User: The target is a muconolactone isomerase domain-containing protein from Bacteroidota.

Target sequence: MKRVQVNIINYLNKITNLQELMPKEFAVVGQWKEQGILEHLYVKDDNTGAFLVFKDTDEARVKELISTLPMFKYFDNVVYSSTEMQF

Starting minibinder: GREEAERLLEFINEFERNVLDWVDEALRGNGILSGAIMAVKFARNLFRNISRALAAAGDSEGSRAVRRRIREADEELARVEAELRRRYAERKAQ

Predicted complex (target, then binder):
Amino acid sequence: MKRVQVNIINYLNKITNLQELMPKEFAVVGQWKEQGILEHLYVKDDNTGAFLVFKDTDEARVKELISTLPMFKYFDNVVYSSTEMQF
Amino acid sequence: GREEAERLLEFINEFERNVLDWVDEALRGNGILSGAIMAVKFARNLFRNISRALAAAGDSEGSRAVRRRIREADEELARVEAELRRRYAERKAQ
């Protein structure tokens, strides 16, 4: 089964309104979870970003979805990987 | 210093208030429960990282006050997270 893996690198110290933006960010991510296109979300323990796993889609669509996030313009980097699930 | 500790306390209080406002919206049916759960978990992890950084930087009255406040916030958010997960499971079962 195909999955699109996303690694978001986001150093929070440059975001002056984090307390306003973070709930809005998770509202969008929560919607993806409810829709079934987002399978997993892992917030990095050191708060430097997240890993996301998307199913039933392709890398181009995932790039569009990620670009709609309220915090997208603050991301330091986003790495997309198209993968095949082995087990 | 004391001034830095006061700014951190203000940030923690404001951040928690914003998260709890989203939780209230979600519990009233005006928001997304999975998003609220993520926000609570994010806040708890962020606060714990602040506490660790303060402990590593040294021991001071201000550091202890902020870390004490973080423990209180984490305990409250733990109860909130458990309730959100219960409600989320109920909604998914329908």

Expert: All structures and binding effects here are computed, not measured, and may be mistaken.

User: Binder Phe42, on helix 2, rests against target Leu12, Met22, Phe26 and Val43. Would dropping Phe42→Met from the panel mean missing a better binder?

Expert: No, drop it; predicted binding declines. The variant has no reliable pose. A flexible chain may fill this hydrophobic patch less well than a ring.

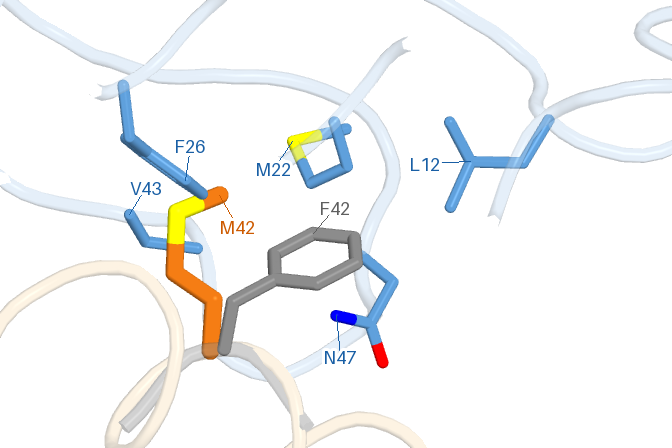
Phe42→Met overlaid on the earlier pose near target Leu12, Met22, Phe26 and Val43, with the old side chain gray, the new orange and target residues blue. These views use one predicted model apiece and draw its polar contacts as dashes; the text follows the consensus of the predictions, so the two can differ.

User: Binder Ser34, on helix 2, hydrogen-bonds to target Glu34 and the Gly30 backbone. What is the net effect of Ser34→Gly?

Expert: A predicted loss in binding, with the pose left uncertain. Glycine lacks the hydroxyl and may also loosen the helix.

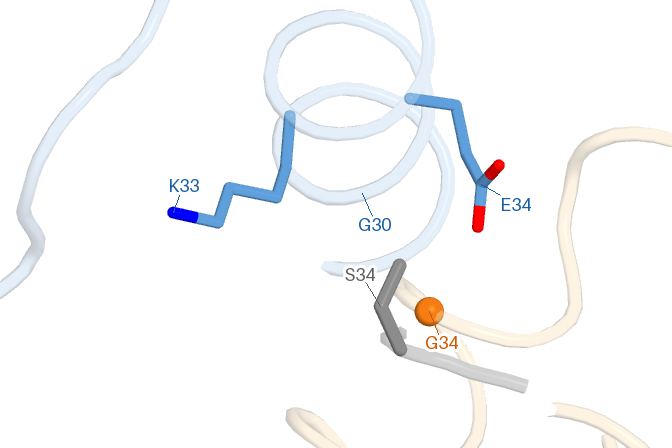
Ser34→Gly beside target Gly30, Lys33 and Glu34.

User: Binder Asn45, on helix 2, hydrogen-bonds to target Asn47 and the Asp45 backbone. Would Asn45→Lys destabilise the complex?

Expert: No, the model suggests stabilisation, and this becomes the template for the next step. Lysine touches target Val43, Asp45 and Asn47. Its salt bridge with Asp45 may help, though contacts also shift elsewhere.

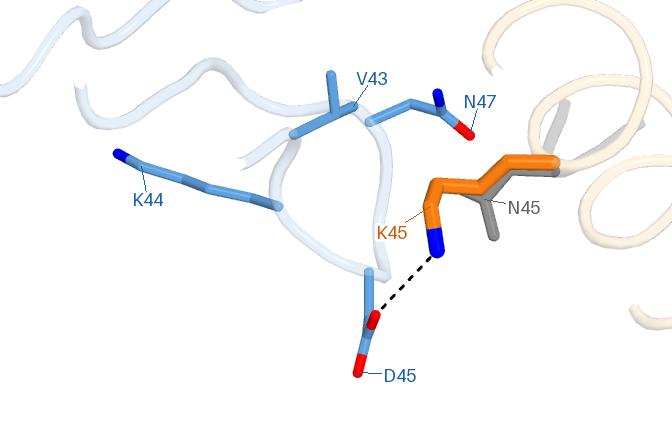
Asn45→Lys beside target Val43, Asp45 and Asn47.

User: Binder loop residue Ile32 touches target Gly30, Gln31 and Glu34, while Leu46, on helix 2, touches target Asn47. Is Ile32→Glu/Leu46→Tyr beneficial, detrimental or neutral?

Expert: Beneficial, as predicted, so both swaps enter the template. Glutamate keeps the same neighbours despite the like charge of target Glu34, and tyrosine additionally reaches target Leu12 and Leu18. Neither can be credited alone.

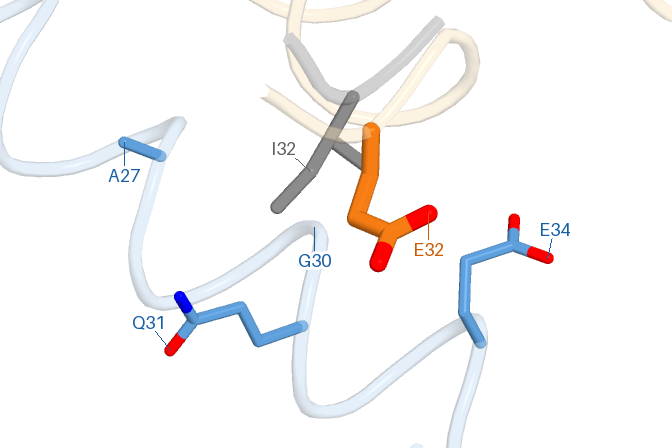
Ile32→Glu beside target Gly30, Gln31 and Glu34.

User: Binder Phe42 sits in its hydrophobic patch. If I skip Phe42→His, do I miss a better binder?

Expert: No, predicted binding falls sharply. Histidine retains only target Phe26; its ring is probably too small and polar here.

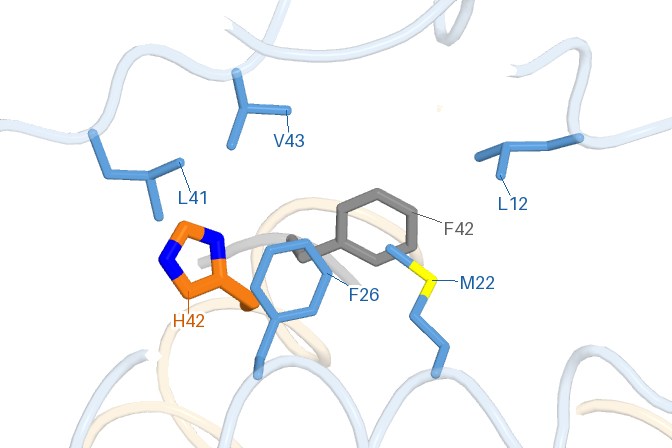
Phe42→His near target Leu12, Met22, Phe26 and Val43.

User: Binder Asn18, on helix 1, hydrogen-bonds to the target's Gln19 backbone, and binder Lys45 pairs with target Asp45. What does Asn18→Asp/Lys45→Phe do overall?

Expert: It brings a large predicted loss, and no dependable pose. Aspartate cannot donate a hydrogen bond as asparagine can, and phenylalanine cannot form a salt bridge. Either or both could be responsible.

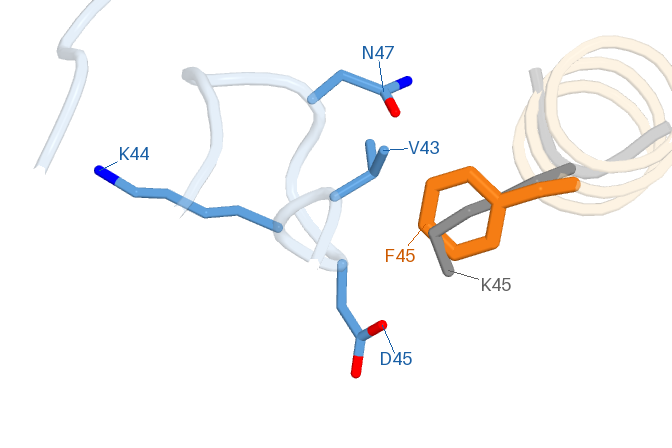
Lys45→Phe near target Val43, Lys44, Asp45 and Asn47.

User: Binder Trp22, on helix 1, lies against target Pro23, Phe26 and Ala27. Would you expect Trp22→Met to destabilise the complex?

Expert: No, it is predicted to be much more stable, and Met22 joins the template. The partners are unchanged, so they don't explain the gain. A slimmer, flexible chain may simply fit better.

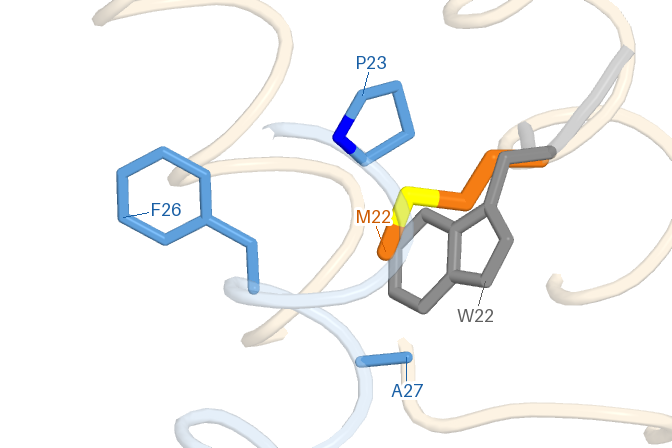
Trp22→Met against target Pro23, Phe26 and Ala27.

User: Binder Glu32 touches target Gly30, Gln31 and the like-charged Glu34. Which label suits Glu32→Pro?

Expert: Neutral in the predictions, so Glu32 stays. Proline keeps those contacts and adds target Ala27. On target Glu34, a salt bridge from binder Arg91 appears while binder Tyr88 lets go, so the changes may offset.

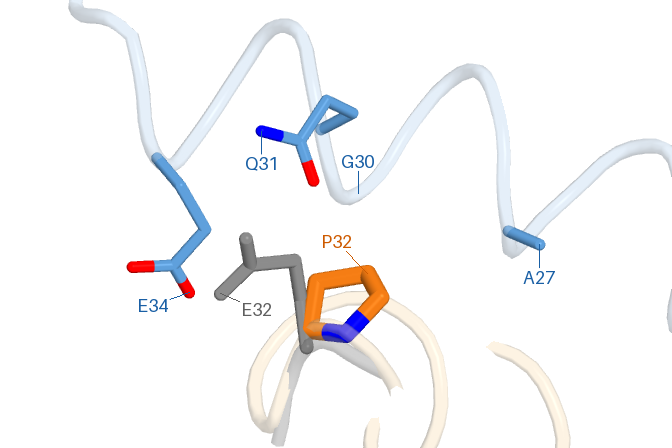
Glu32→Pro beside target Ala27, Gly30, Gln31 and Glu34.

User: Binder Glu14, on helix 1, hydrogen-bonds to target Gln19 and lies near the like-charged Glu20. Would omitting Glu14→Asp cost me a better binder?

Expert: No, it is predicted to bind about the same. The shorter aspartate only grazes target Gln19, suggesting that the hydrogen bond adds little on balance.

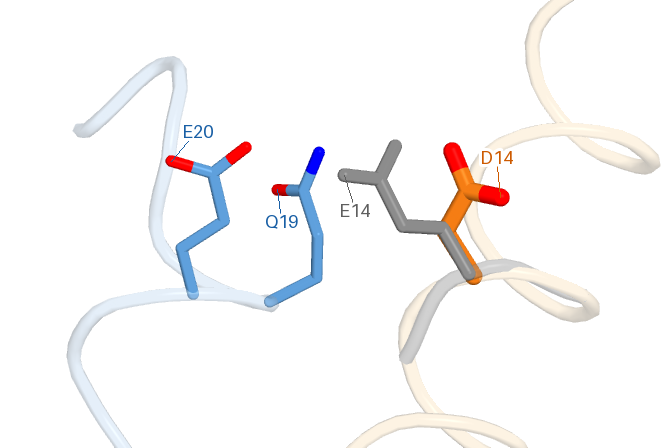
Glu14→Asp near target Gln19 and Glu20.

User: Binder Met22 covers target Pro23, Phe26 and Ala27. What is the net effect of Met22→Ile?

Expert: A loss in predicted binding. Isoleucine gains target Lys24 but loses Phe26. Its short, branched shape probably cannot follow the surface as methionine does.

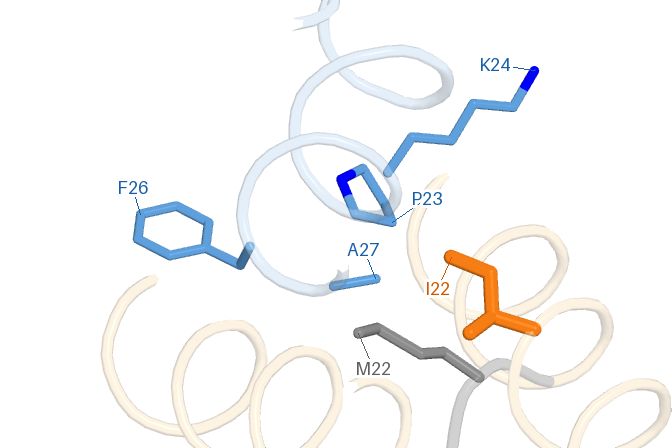
Met22→Ile near target Pro23, Lys24, Phe26 and Ala27.

User: Binder Lys45 forms a salt bridge with target Asp45. Would the reversion Lys45→Asn destabilise the complex?

Expert: No, predicted stability is about the same, and the template keeps lysine. Asparagine hydrogen-bonds to the target's Asp45 backbone instead. Lysine's earlier advantage seems to depend on the surrounding design.

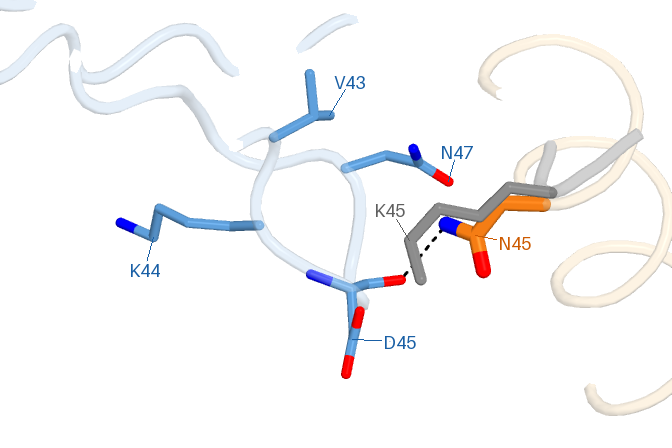
Lys45→Asn near target Val43, Asp45 and Asn47.

User: Back to binder Glu14 and its bond with target Gln19: is Glu14→Ser beneficial, detrimental or neutral?

Expert: Neutral, by prediction. Serine scarcely reaches target Gln19. Together with aspartate, this suggests neither length nor charge matters much here.

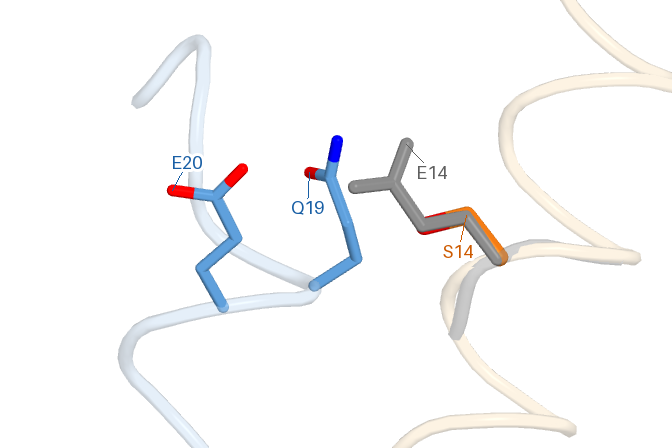
Glu14→Ser near target Gln19 and Glu20.

User: Binder Phe42 still contacts target Leu12, Met22, Phe26 and Val43. Would discarding Phe42→Trp mean missing an improvement?

Expert: No, expected binding is similar. Tryptophan keeps those partners and adds target Leu18. The patch apparently accepts a bigger aromatic without rewarding it.

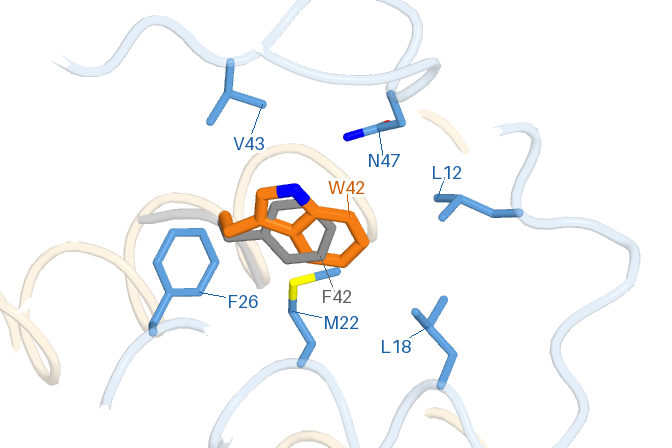
Phe42→Trp among target Leu12, Leu18, Met22, Phe26 and Val43.

User: Binder Gly35, on helix 2, just brushes target Phe26 and Gly30. How does Gly35→Thr change binding overall?

Expert: The prediction is a large loss. Threonine presses on target Phe26, while binder Met22 loses target Phe26 and Ala27. The added bulk probably pushes the surfaces apart.

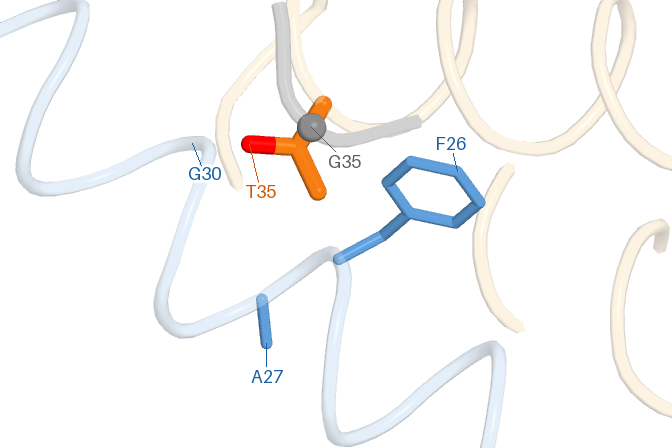
Gly35→Thr facing target Phe26, Ala27 and Gly30.

User: Binder Tyr46 touches target Leu12, Leu18 and Asn47, while binder loop residue Asp59 has no lasting target contact. Would Tyr46→Leu/Asp59→Gly destabilise the complex?

Expert: No, modelled stability barely changes, and neither swap is kept. Leucine touches only target Asn47, and glycine makes no steady contact. Binder Phe11 and Phe15 pick up target Leu18, perhaps compensating.

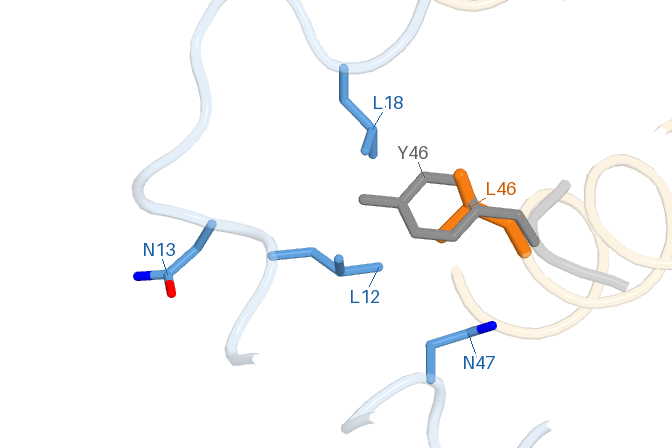
Tyr46→Leu near target Leu12, Leu18 and Asn47.

User: Binder Phe15, on helix 1, rests on target Gln19, Met22 and Pro23. How would you label Phe15→Tyr?

Expert: Predicted neutral. Tyrosine keeps the same partners, so the ring probably does the work, with the hydroxyl merely tolerated.

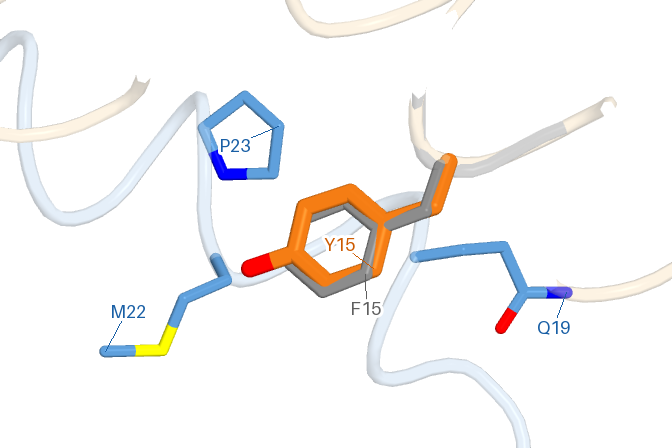
Phe15→Tyr against target Gln19, Met22 and Pro23.

User: Binder Ala39, on helix 2, touches target Phe26. Would leaving out Ala39→Pro forfeit a better binder?

Expert: No, predicted binding drops steeply. Proline adds target Pro23 and Ala27, but binder Met22 loses target Phe26. Lacking a backbone NH, proline probably distorts the helix.

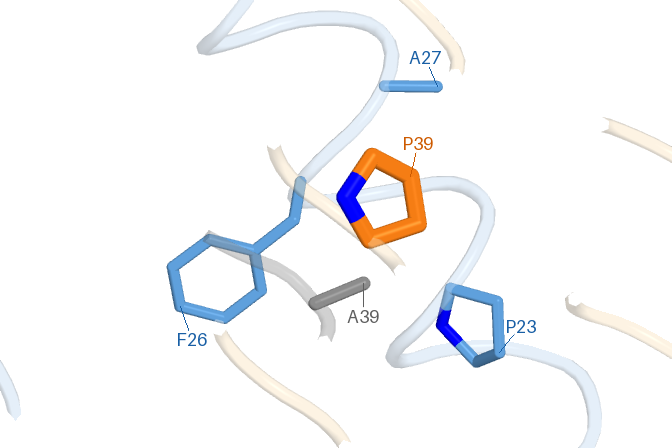
Ala39→Pro facing target Pro23, Phe26 and Ala27.

User: With binder Phe42 on target Leu12, Met22, Phe26 and Val43, what is the net effect of Phe42→Tyr?

Expert: Essentially none is predicted, so phenylalanine stays. Tyrosine trades target Leu12 for Asn47 and keeps the rest, again suggesting that a large aromatic ring is what counts.

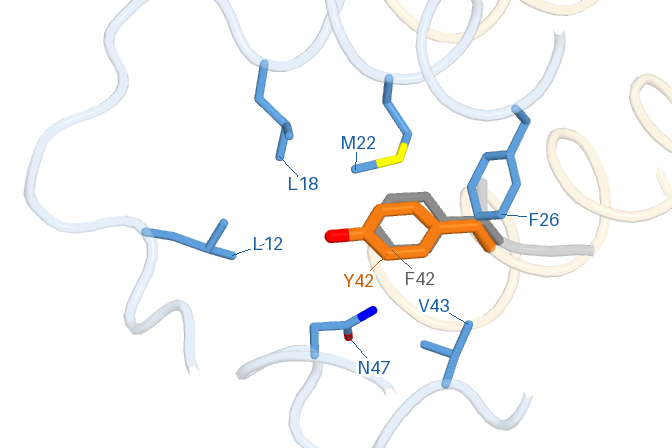
Phe42→Tyr near target Leu12, Met22, Phe26, Val43 and Asn47.

User: Which design is best overall?

Expert: The template carrying Trp22→Met/Ile32→Glu/Asn45→Lys/Leu46→Tyr. It has a confidently modelled interface and is predicted to bind far better than the starting design.

Final sequence: GREEAERLLEFINEFERNVLDMVDEALRGNGELSGAIMAVKFARKYFRNISRALAAAGDSEGSRAVRRRIREADEELARVEAELRRRYAERKAQ

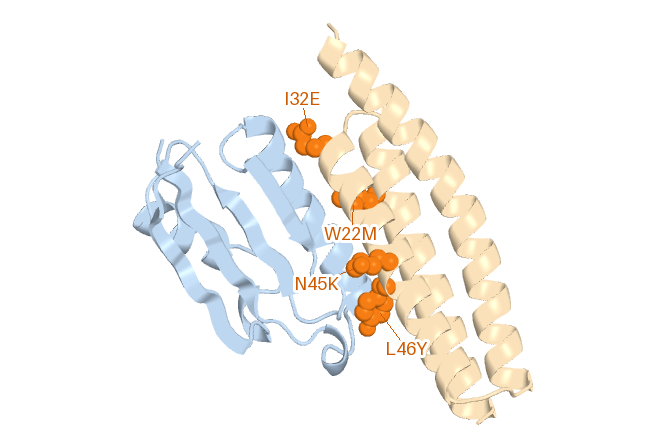
The final complex, with the target pale blue, the binder pale orange and side chains differing from the start as orange spheres.

User: What does this target want from a binder?

Expert: The predictions favor close hydrophobic packing around target Phe26. That means a large aromatic at binder position 42 (phenylalanine, tyrosine or tryptophan, rather than methionine or histidine) and flexible methionine at 22, rather than tryptophan or isoleucine. Phenylalanine or tyrosine suits binder position 15, beside target Pro23.

They also favor keeping binder Gly35 and Ala39 small, avoiding threonine at 35 and proline at 39, and retaining the hydrogen bonds of binder Ser34. Lysine or asparagine at binder position 45 suits target Asp45, while binder positions 14, 32 and 46 appear more forgiving. Avoid combining aspartate at binder position 18 with phenylalanine at 45.